# Side-chain requirements of a minibinder against a Leptospira leucine-rich repeat protein

A loop-borne phenylalanine, its ring available for packing amid polar neighbours, was the most distinctive residue of the site studied on this leucine-rich repeat protein from Leptospira. The surrounding strands and loops offered asparagines, charged side chains and further aromatic rings.

Target sequence: MNFQSINIRLNKRLTILLILICFSCKLQAQSKETQTYRNLTEALQNPKDVRILNLNGSKLATLSKEIGKLQNLQVLNLGFNQLTTLPNEVGQLQNLQELNLKFNQLATLPKEIGQQQKLRKLNLYNNPIASEKIERIRKLLPKCIIYFE

Starting 70-residue minibinder: DEEFFEELKTLSQSEAYDRLDEYYGKKYVGEEYSSSGGSFFSYLLNAMSEEDKKEYYKDVKRLQDYIQSQ

Folding the sequences together gives this model.
Amino acid sequence: MNFQSINIRLNKRLTILLILICFSCKLQAQSKETQTYRNLTEALQNPKDVRILNLNGSKLATLSKEIGKLQNLQVLNLGFNQLTTLPNEVGQLQNLQELNLKFNQLATLPKEIGQQQKLRKLNLYNNPIASEKIERIRKLLPKCIIYFE
Amino acid sequence: DEEFFEELKTLSQSEAYDRLDEYYGKKYVGEEYSSSGGSFFSYLLNAMSEEDKKEYYKDVKRLQDYIQSQ
């Protein structure tokens, strides 16, 4: 009786410990997977590891065509730059889910943006894009929520 | 707010814009708001009245002018 009772309590404590260890490991793995890169050159050293690239406020007039090498990229933040266009290579980002282009100088987007079939959010706030061009983009990306004003 | 803007001046350009969005996000969306990755900006736009957006644009412009002057 006492050995069964002790064994049950040890199993319960071991179960709780394993849950805590698993939770700790999950937090560490989650932090690793969601690391935000803030430099394209650094991101290009390990392109398949890059899921979030934040180039917000980086005084960019153009975006390098090498952006297309980040095949596992899920979030691309290009807000508060001076972009006038995007390279066609953005169409190569097959896993991209969110593209933030707010506060740029974009008058249009390349047709290759339509290749972004996983794209769920496209932020075009405060860009000089005509409403007619927005409607063309909506037709290319029917599943995407487009923020425009 | 002058104290907040002085804080922005201590940050890198990219961090300053993120902090400005976070400031407004916490003000109009909630304290849990984060601008990291840019995924919550739609909530910010929806939470602000037109008058509130004018205040936001004024601070964006002010930050842009400061950064340009550097």

All structures and effects on binding described here were computed, not measured.

In the starting model, binder helix 2 lay against that phenylalanine, target Phe80, and nearby polar residues. Helix 3 reached target Tyr125 and Tyr147, while helix 4 covered target Phe103. Each variant was made from the current lead, initially the starting design, and compared with it.

## 1. Y17L

The Y17L mutation in binder helix 2 decreased predicted affinity. Tyr17 had rested against target Gly57 and Phe80, whereas the leucine variant could not be placed reliably. A flat ring plausibly suited the exposed glycine backbone and neighbouring phenylalanine better than a branched aliphatic group.

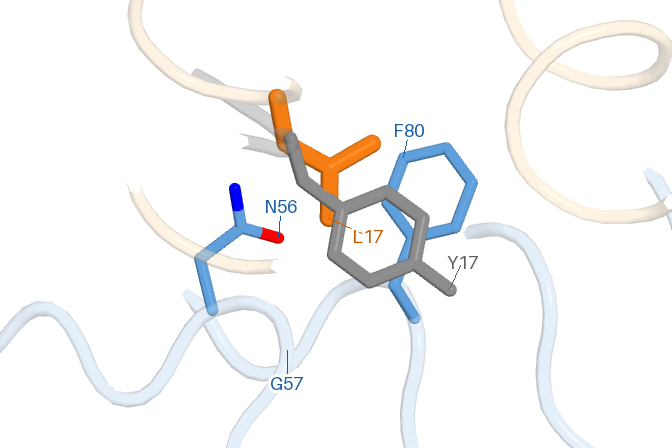
Y17L beside target Asn56, Gly57 and Phe80, with the old side chain gray, the new one orange and target residues blue. The close-ups each come from a single predicted structure, whose polar contacts are dashed; a bond that most other predictions lack is treated as absent in the text.

## 2. Y17H and I67V

Combining Y17H with I67V in helix 4 was predicted to be damaging. Histidine offered a smaller, more polar ring to target Gly57 and Phe80, and no dependable binding mode emerged. Binder Ile67 had made no consistent target contact, so position 17 was the likelier cause, although the mutations were not separated.

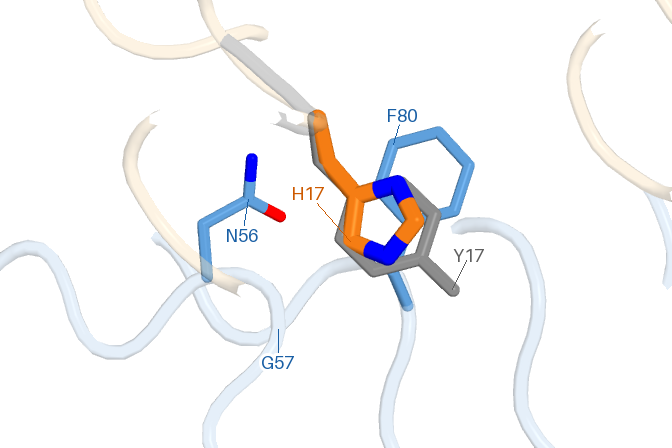
Y17H, overlaid on the earlier pose, with target Asn56, Gly57 and Phe80.

## 3. S42V

Predicted affinity decreased with S42V in helix 3. Binder Ser42 had sat against target Tyr147, and the variant's placement was uncertain. Valine's branched side chain may have crowded this spot or been less favourable for the helix.

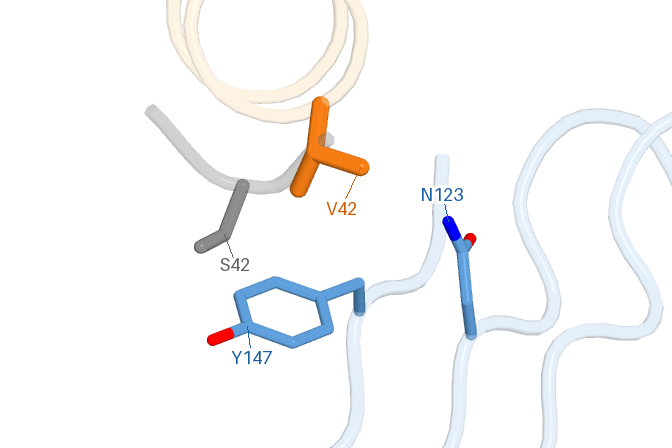
S42V, overlaid on the earlier pose, with target Asn123 and Tyr147.

## 4. F41W

F41W, in helix 3, was predicted to be advantageous and became the current lead. Binder Phe41 had contacted target Lys102 and Asn123; tryptophan instead lay across the strands at Asn54, Val75, Asn77 and Asn100. Binder Tyr43 also gained a hydrogen bond to target Lys121. The broader, somewhat polar indole probably covered this amide-rich surface more effectively.

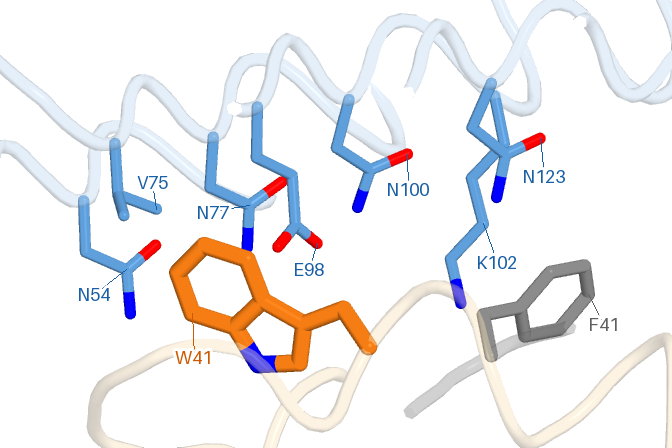
F41W among target Asn54, Val75, Asn77, Asn100, Lys102 and Asn123.

## 5. G38P and W41F

Pairing G38P with the reversion W41F sharply decreased predicted affinity. Binder Gly38, in a loop, had only grazed target Val75 and Glu98, while Trp41 had covered the strands; the variant had no trustworthy orientation. The reversion removed the preceding improvement, and proline may have added a penalty by restricting the loop.

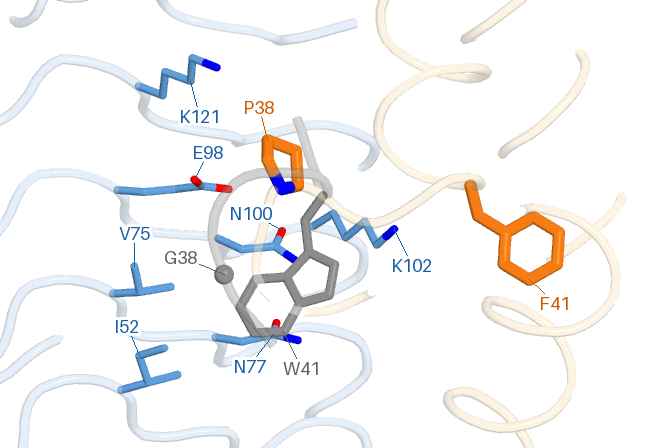
W41F and G38P, overlaid on the earlier pose, near target Val75, Asn77, Glu98 and Asn100.

## 6. Y17A

Y17A was predicted to be severely damaging. Alanine removed the helix 2 ring that had met target Gly57 and Phe80, and the complex was no longer modelled with confidence. A methyl group presumably left that space unfilled, a loss that binder Trp41 could not offset.

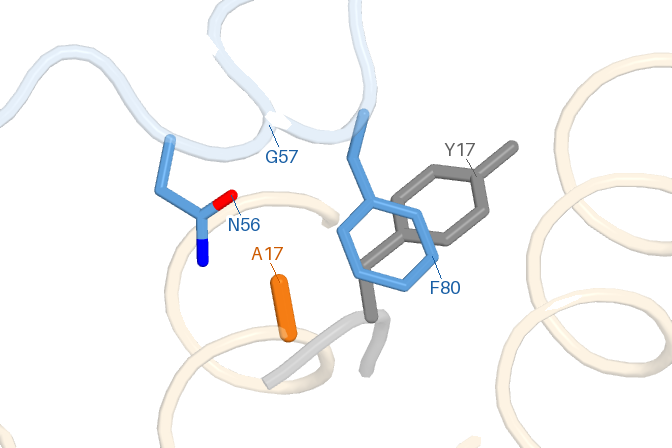
Y17A facing target Asn56, Gly57 and Phe80.

## 7. L45R

A large decrease in predicted affinity followed L45R in helix 3. Binder Leu45 had leaned on target Tyr125, but the arginine variant found no convincing arrangement. Replacing a hydrophobic contact with a positive charge was probably unfavourable on a target face already bearing Lys102 and Lys121.

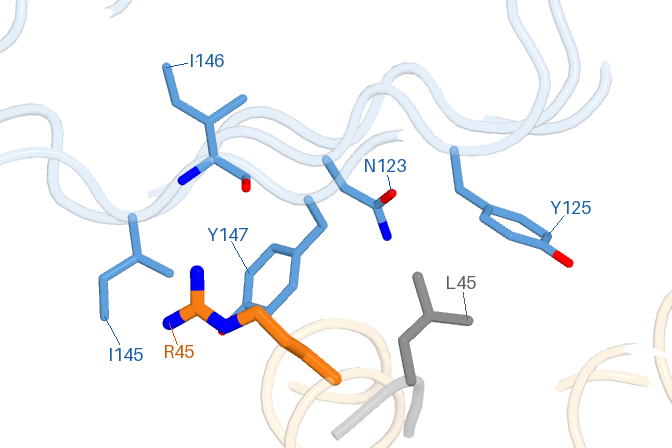
L45R, overlaid on the earlier pose, near target Asn123, Tyr125 and Tyr147.

## 8. D18F and D21L

Together, D18F and D21L in helix 2 were predicted to be highly damaging. Binder Asp18 had formed a salt bridge with target Arg38 and hydrogen bonds to Asn54 and Asn56. Binder Asp21 had paired with target Lys102 and touched Phe80. Hydrophobic replacements could not supply those polar bonds, which may explain why no reliable complex emerged, though their individual costs were unresolved.

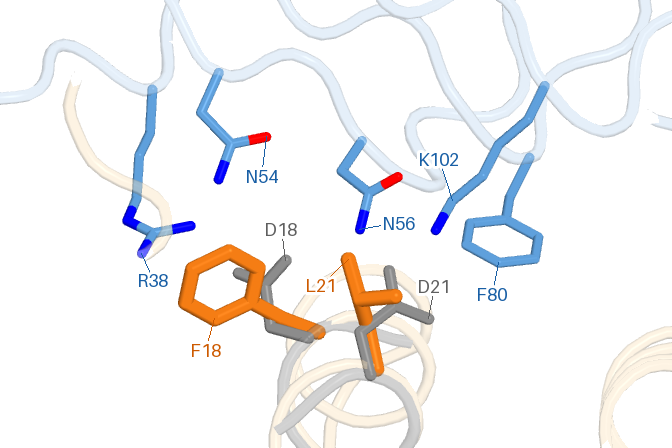
D18F and D21L, overlaid on the earlier pose, with target Arg38, Asn54, Asn56, Phe80 and Lys102.

## 9. L45W

L45W greatly increased predicted affinity and joined F41W in the current lead. Where leucine had contacted target Tyr125, tryptophan reached both Tyr125 and Tyr147. Binder Trp41 also gained packing against target Lys121, Asn123 and Tyr147.

In exchange, binder Ser14 lost its hydrogen bond to the backbone of target Asn56, and binder Tyr43 lost its contacts with target Lys121. Broader aromatic packing along helix 3 apparently outweighed these losses.

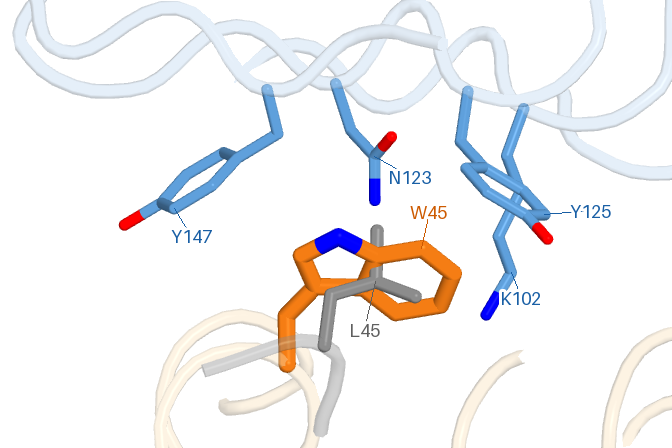
L45W with target Lys102, Asn123, Tyr125 and Tyr147.

## 10. S42L and K61L

With S42L and K61L, predicted affinity decreased steeply. Binder Ser42 had by now acquired a hydrogen bond to target Lys121, and leucine kept only the packing. In helix 4, Leu61 lost the marginal contact that lysine had made with target Phe103 and Asn126.

Binder Trp41 also left target Asn100, although binder Ser14 regained its bond to target Asn56. Alongside S42V, this suggested a preference for a small polar residue at position 42, but K61L may have contributed.

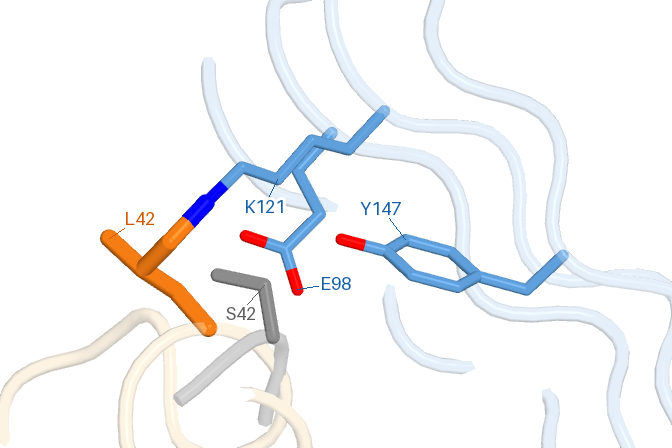
S42L near target Glu98, Lys121 and Tyr147.

## 11. D21I

D21I alone was predicted to be strongly damaging. Binder Asp21 had combined packing against target Phe80 with a salt bridge to Lys102, and without it the binding mode was uncertain. As with the earlier leucine, a hydrophobic group seemed a poor substitute for the carboxylate.

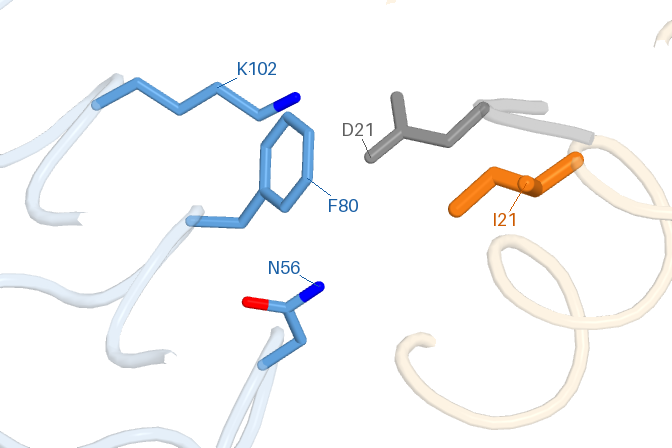
D21I, overlaid on the earlier pose, with target Asn56, Phe80 and Lys102.

## 12. Y43Q and N46D

Predicted affinity increased with Y43Q and N46D in helix 3, and both were carried forward. Binder Asn46 had touched and hydrogen-bonded to target Tyr147; aspartate kept the bond and added a salt bridge to Lys121. Neither residue at binder position 43 contacted the target consistently.

Elsewhere, binder Trp41 gained contact with target Leu99, and binder Ser42 lost its hydrogen bond to target Lys121. The new charge pair was a plausible source of the gain, but neither mutation was tested alone.

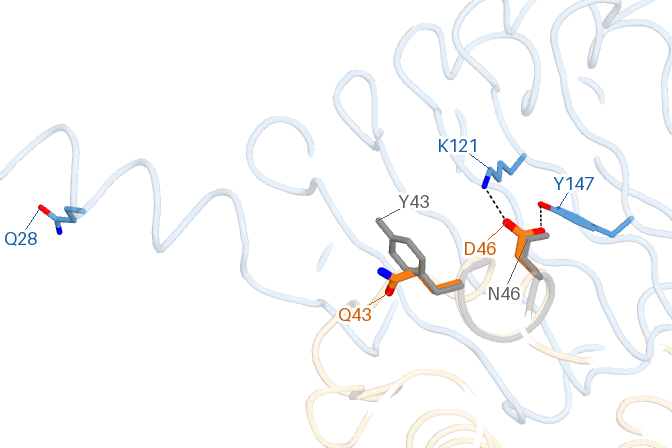
N46D and Y43Q with target Gln28, Lys121 and Tyr147.

## 13. E32S

The loop mutation E32S was predicted to be tolerated, leaving the current lead in place. Neither side chain engaged the target steadily. A close approach between the like charges of binder Glu50 and target Glu149 disappeared, without evident benefit.

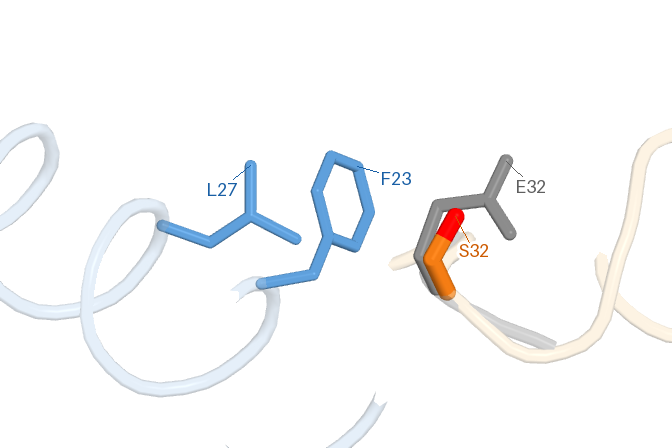
E32S, with the old binder overlaid on the new pose, and target Phe23 and Leu27.

## 14. Q13D and W41H

Q13D in helix 2, combined with W41H, greatly decreased predicted affinity. Binder Gln13 had hydrogen-bonded to the backbone of target Gly57 and lain against Gly57 and Lys59. Binder Trp41 had spanned target Glu98 to Asn100, Lys121 to Asn123, and Tyr147. The variant could not be positioned confidently; both replacements were smaller, and either might have fallen short of these partners.

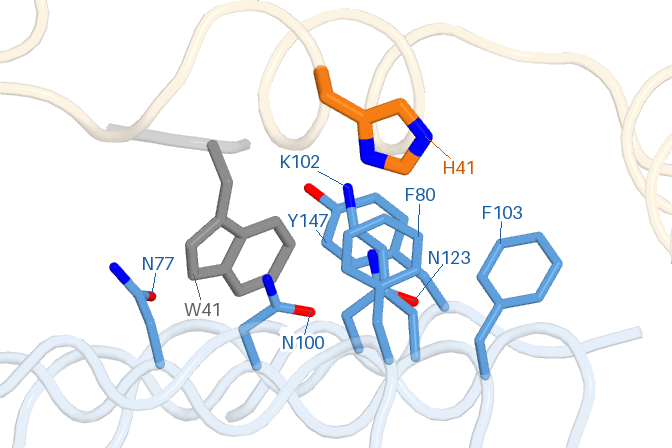
W41H, overlaid on the earlier pose, near target Asn100, Lys102, Asn123 and Tyr147.

## 15. Y57N

In helix 4, Y57N was predicted to be damaging. Binder Tyr57 had nestled against target Phe103, Tyr125 and Asn126, which asparagine merely brushed. The shorter amide probably lacked the reach and surface area to cover this aromatic patch.

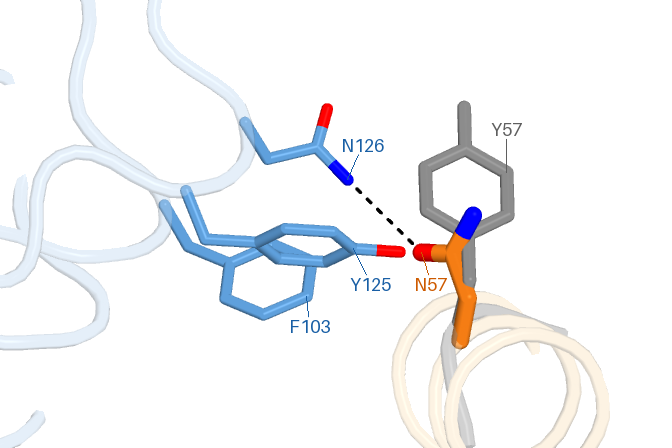
Y57N opposite target Phe103, Tyr125 and Asn126.

## 16. D46E

D46E left predicted affinity essentially unchanged and was not retained. Glutamate preserved the salt bridge to target Lys121 and the hydrogen bond to Tyr147, adding packing against that tyrosine. At this helix 3 position, the carboxylate appeared to matter more than side-chain length.

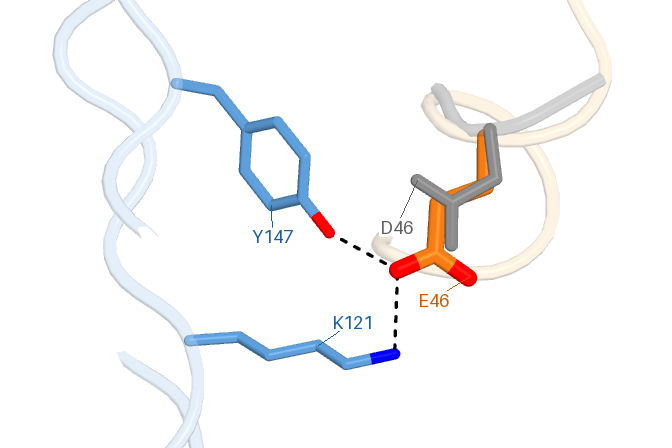
D46E beside target Lys121 and Tyr147.

## 17. Y17N

Y17N produced a large decrease in predicted affinity. With the tyrosine that had covered target Gly57 and Phe80 gone, no well-defined complex was obtained. This agreed with the leucine, histidine and alanine variants in suggesting a need for a large aromatic side chain.

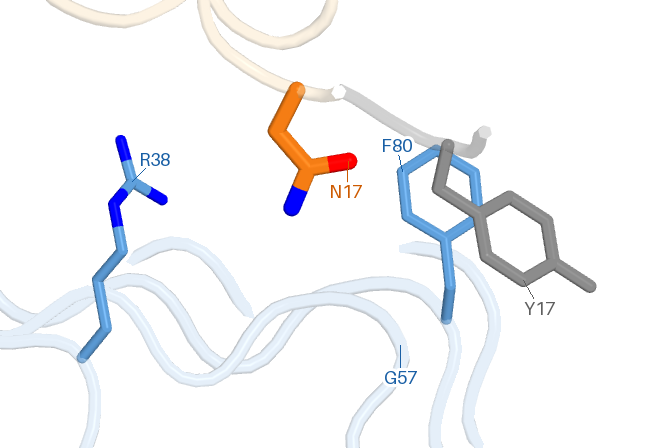
Y17N, overlaid on the earlier pose, with target Arg38, Gly57 and Phe80.

## The resulting design and the preferences of the site

The best design was variant 12, carrying F41W, Y43Q, L45W and N46D. Its interface was modelled confidently, and its predicted affinity was far above that of the starting binder.

Final sequence: DEEFFEELKTLSQSEAYDRLDEYYGKKYVGEEYSSSGGSFWSQLWDAMSEEDKKEYYKDVKRLQDYIQSQ

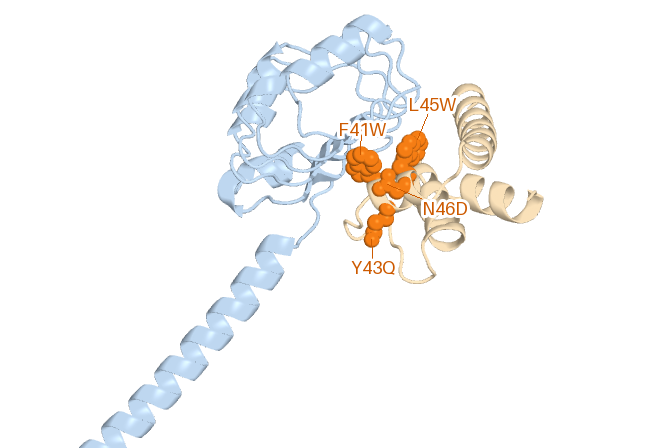
The final complex, with the target pale blue, the binder pale orange and side chains differing from the start as orange spheres.

The predictions favoured large aromatic side chains across the binder's contacting helices. Trp41 covered the target's strands, and Trp45 bridged target Tyr125 and Tyr147. Binder Tyr17 lay over target Gly57 and Phe80, while binder Tyr57 met target Phe103 and Tyr125. Binder Tyr56 and Val60 also contacted target Phe103 but were never varied.

Around these rings, the models favoured acids facing the target's basic residues: binder Asp21 with target Lys102, aspartate or glutamate at binder position 46 with target Lys121, and binder Asp18 with target Arg38. The case for an acid at positions 18 and 46, and for keeping binder Gln13 and Gly38, rested on paired mutations and was less certain. The predictions argued against shrinking the tested interface aromatics, exchanging the helix 2 aspartates for hydrophobic residues, placing arginine at position 45, or replacing binder Ser42 with a bulkier nonpolar side chain.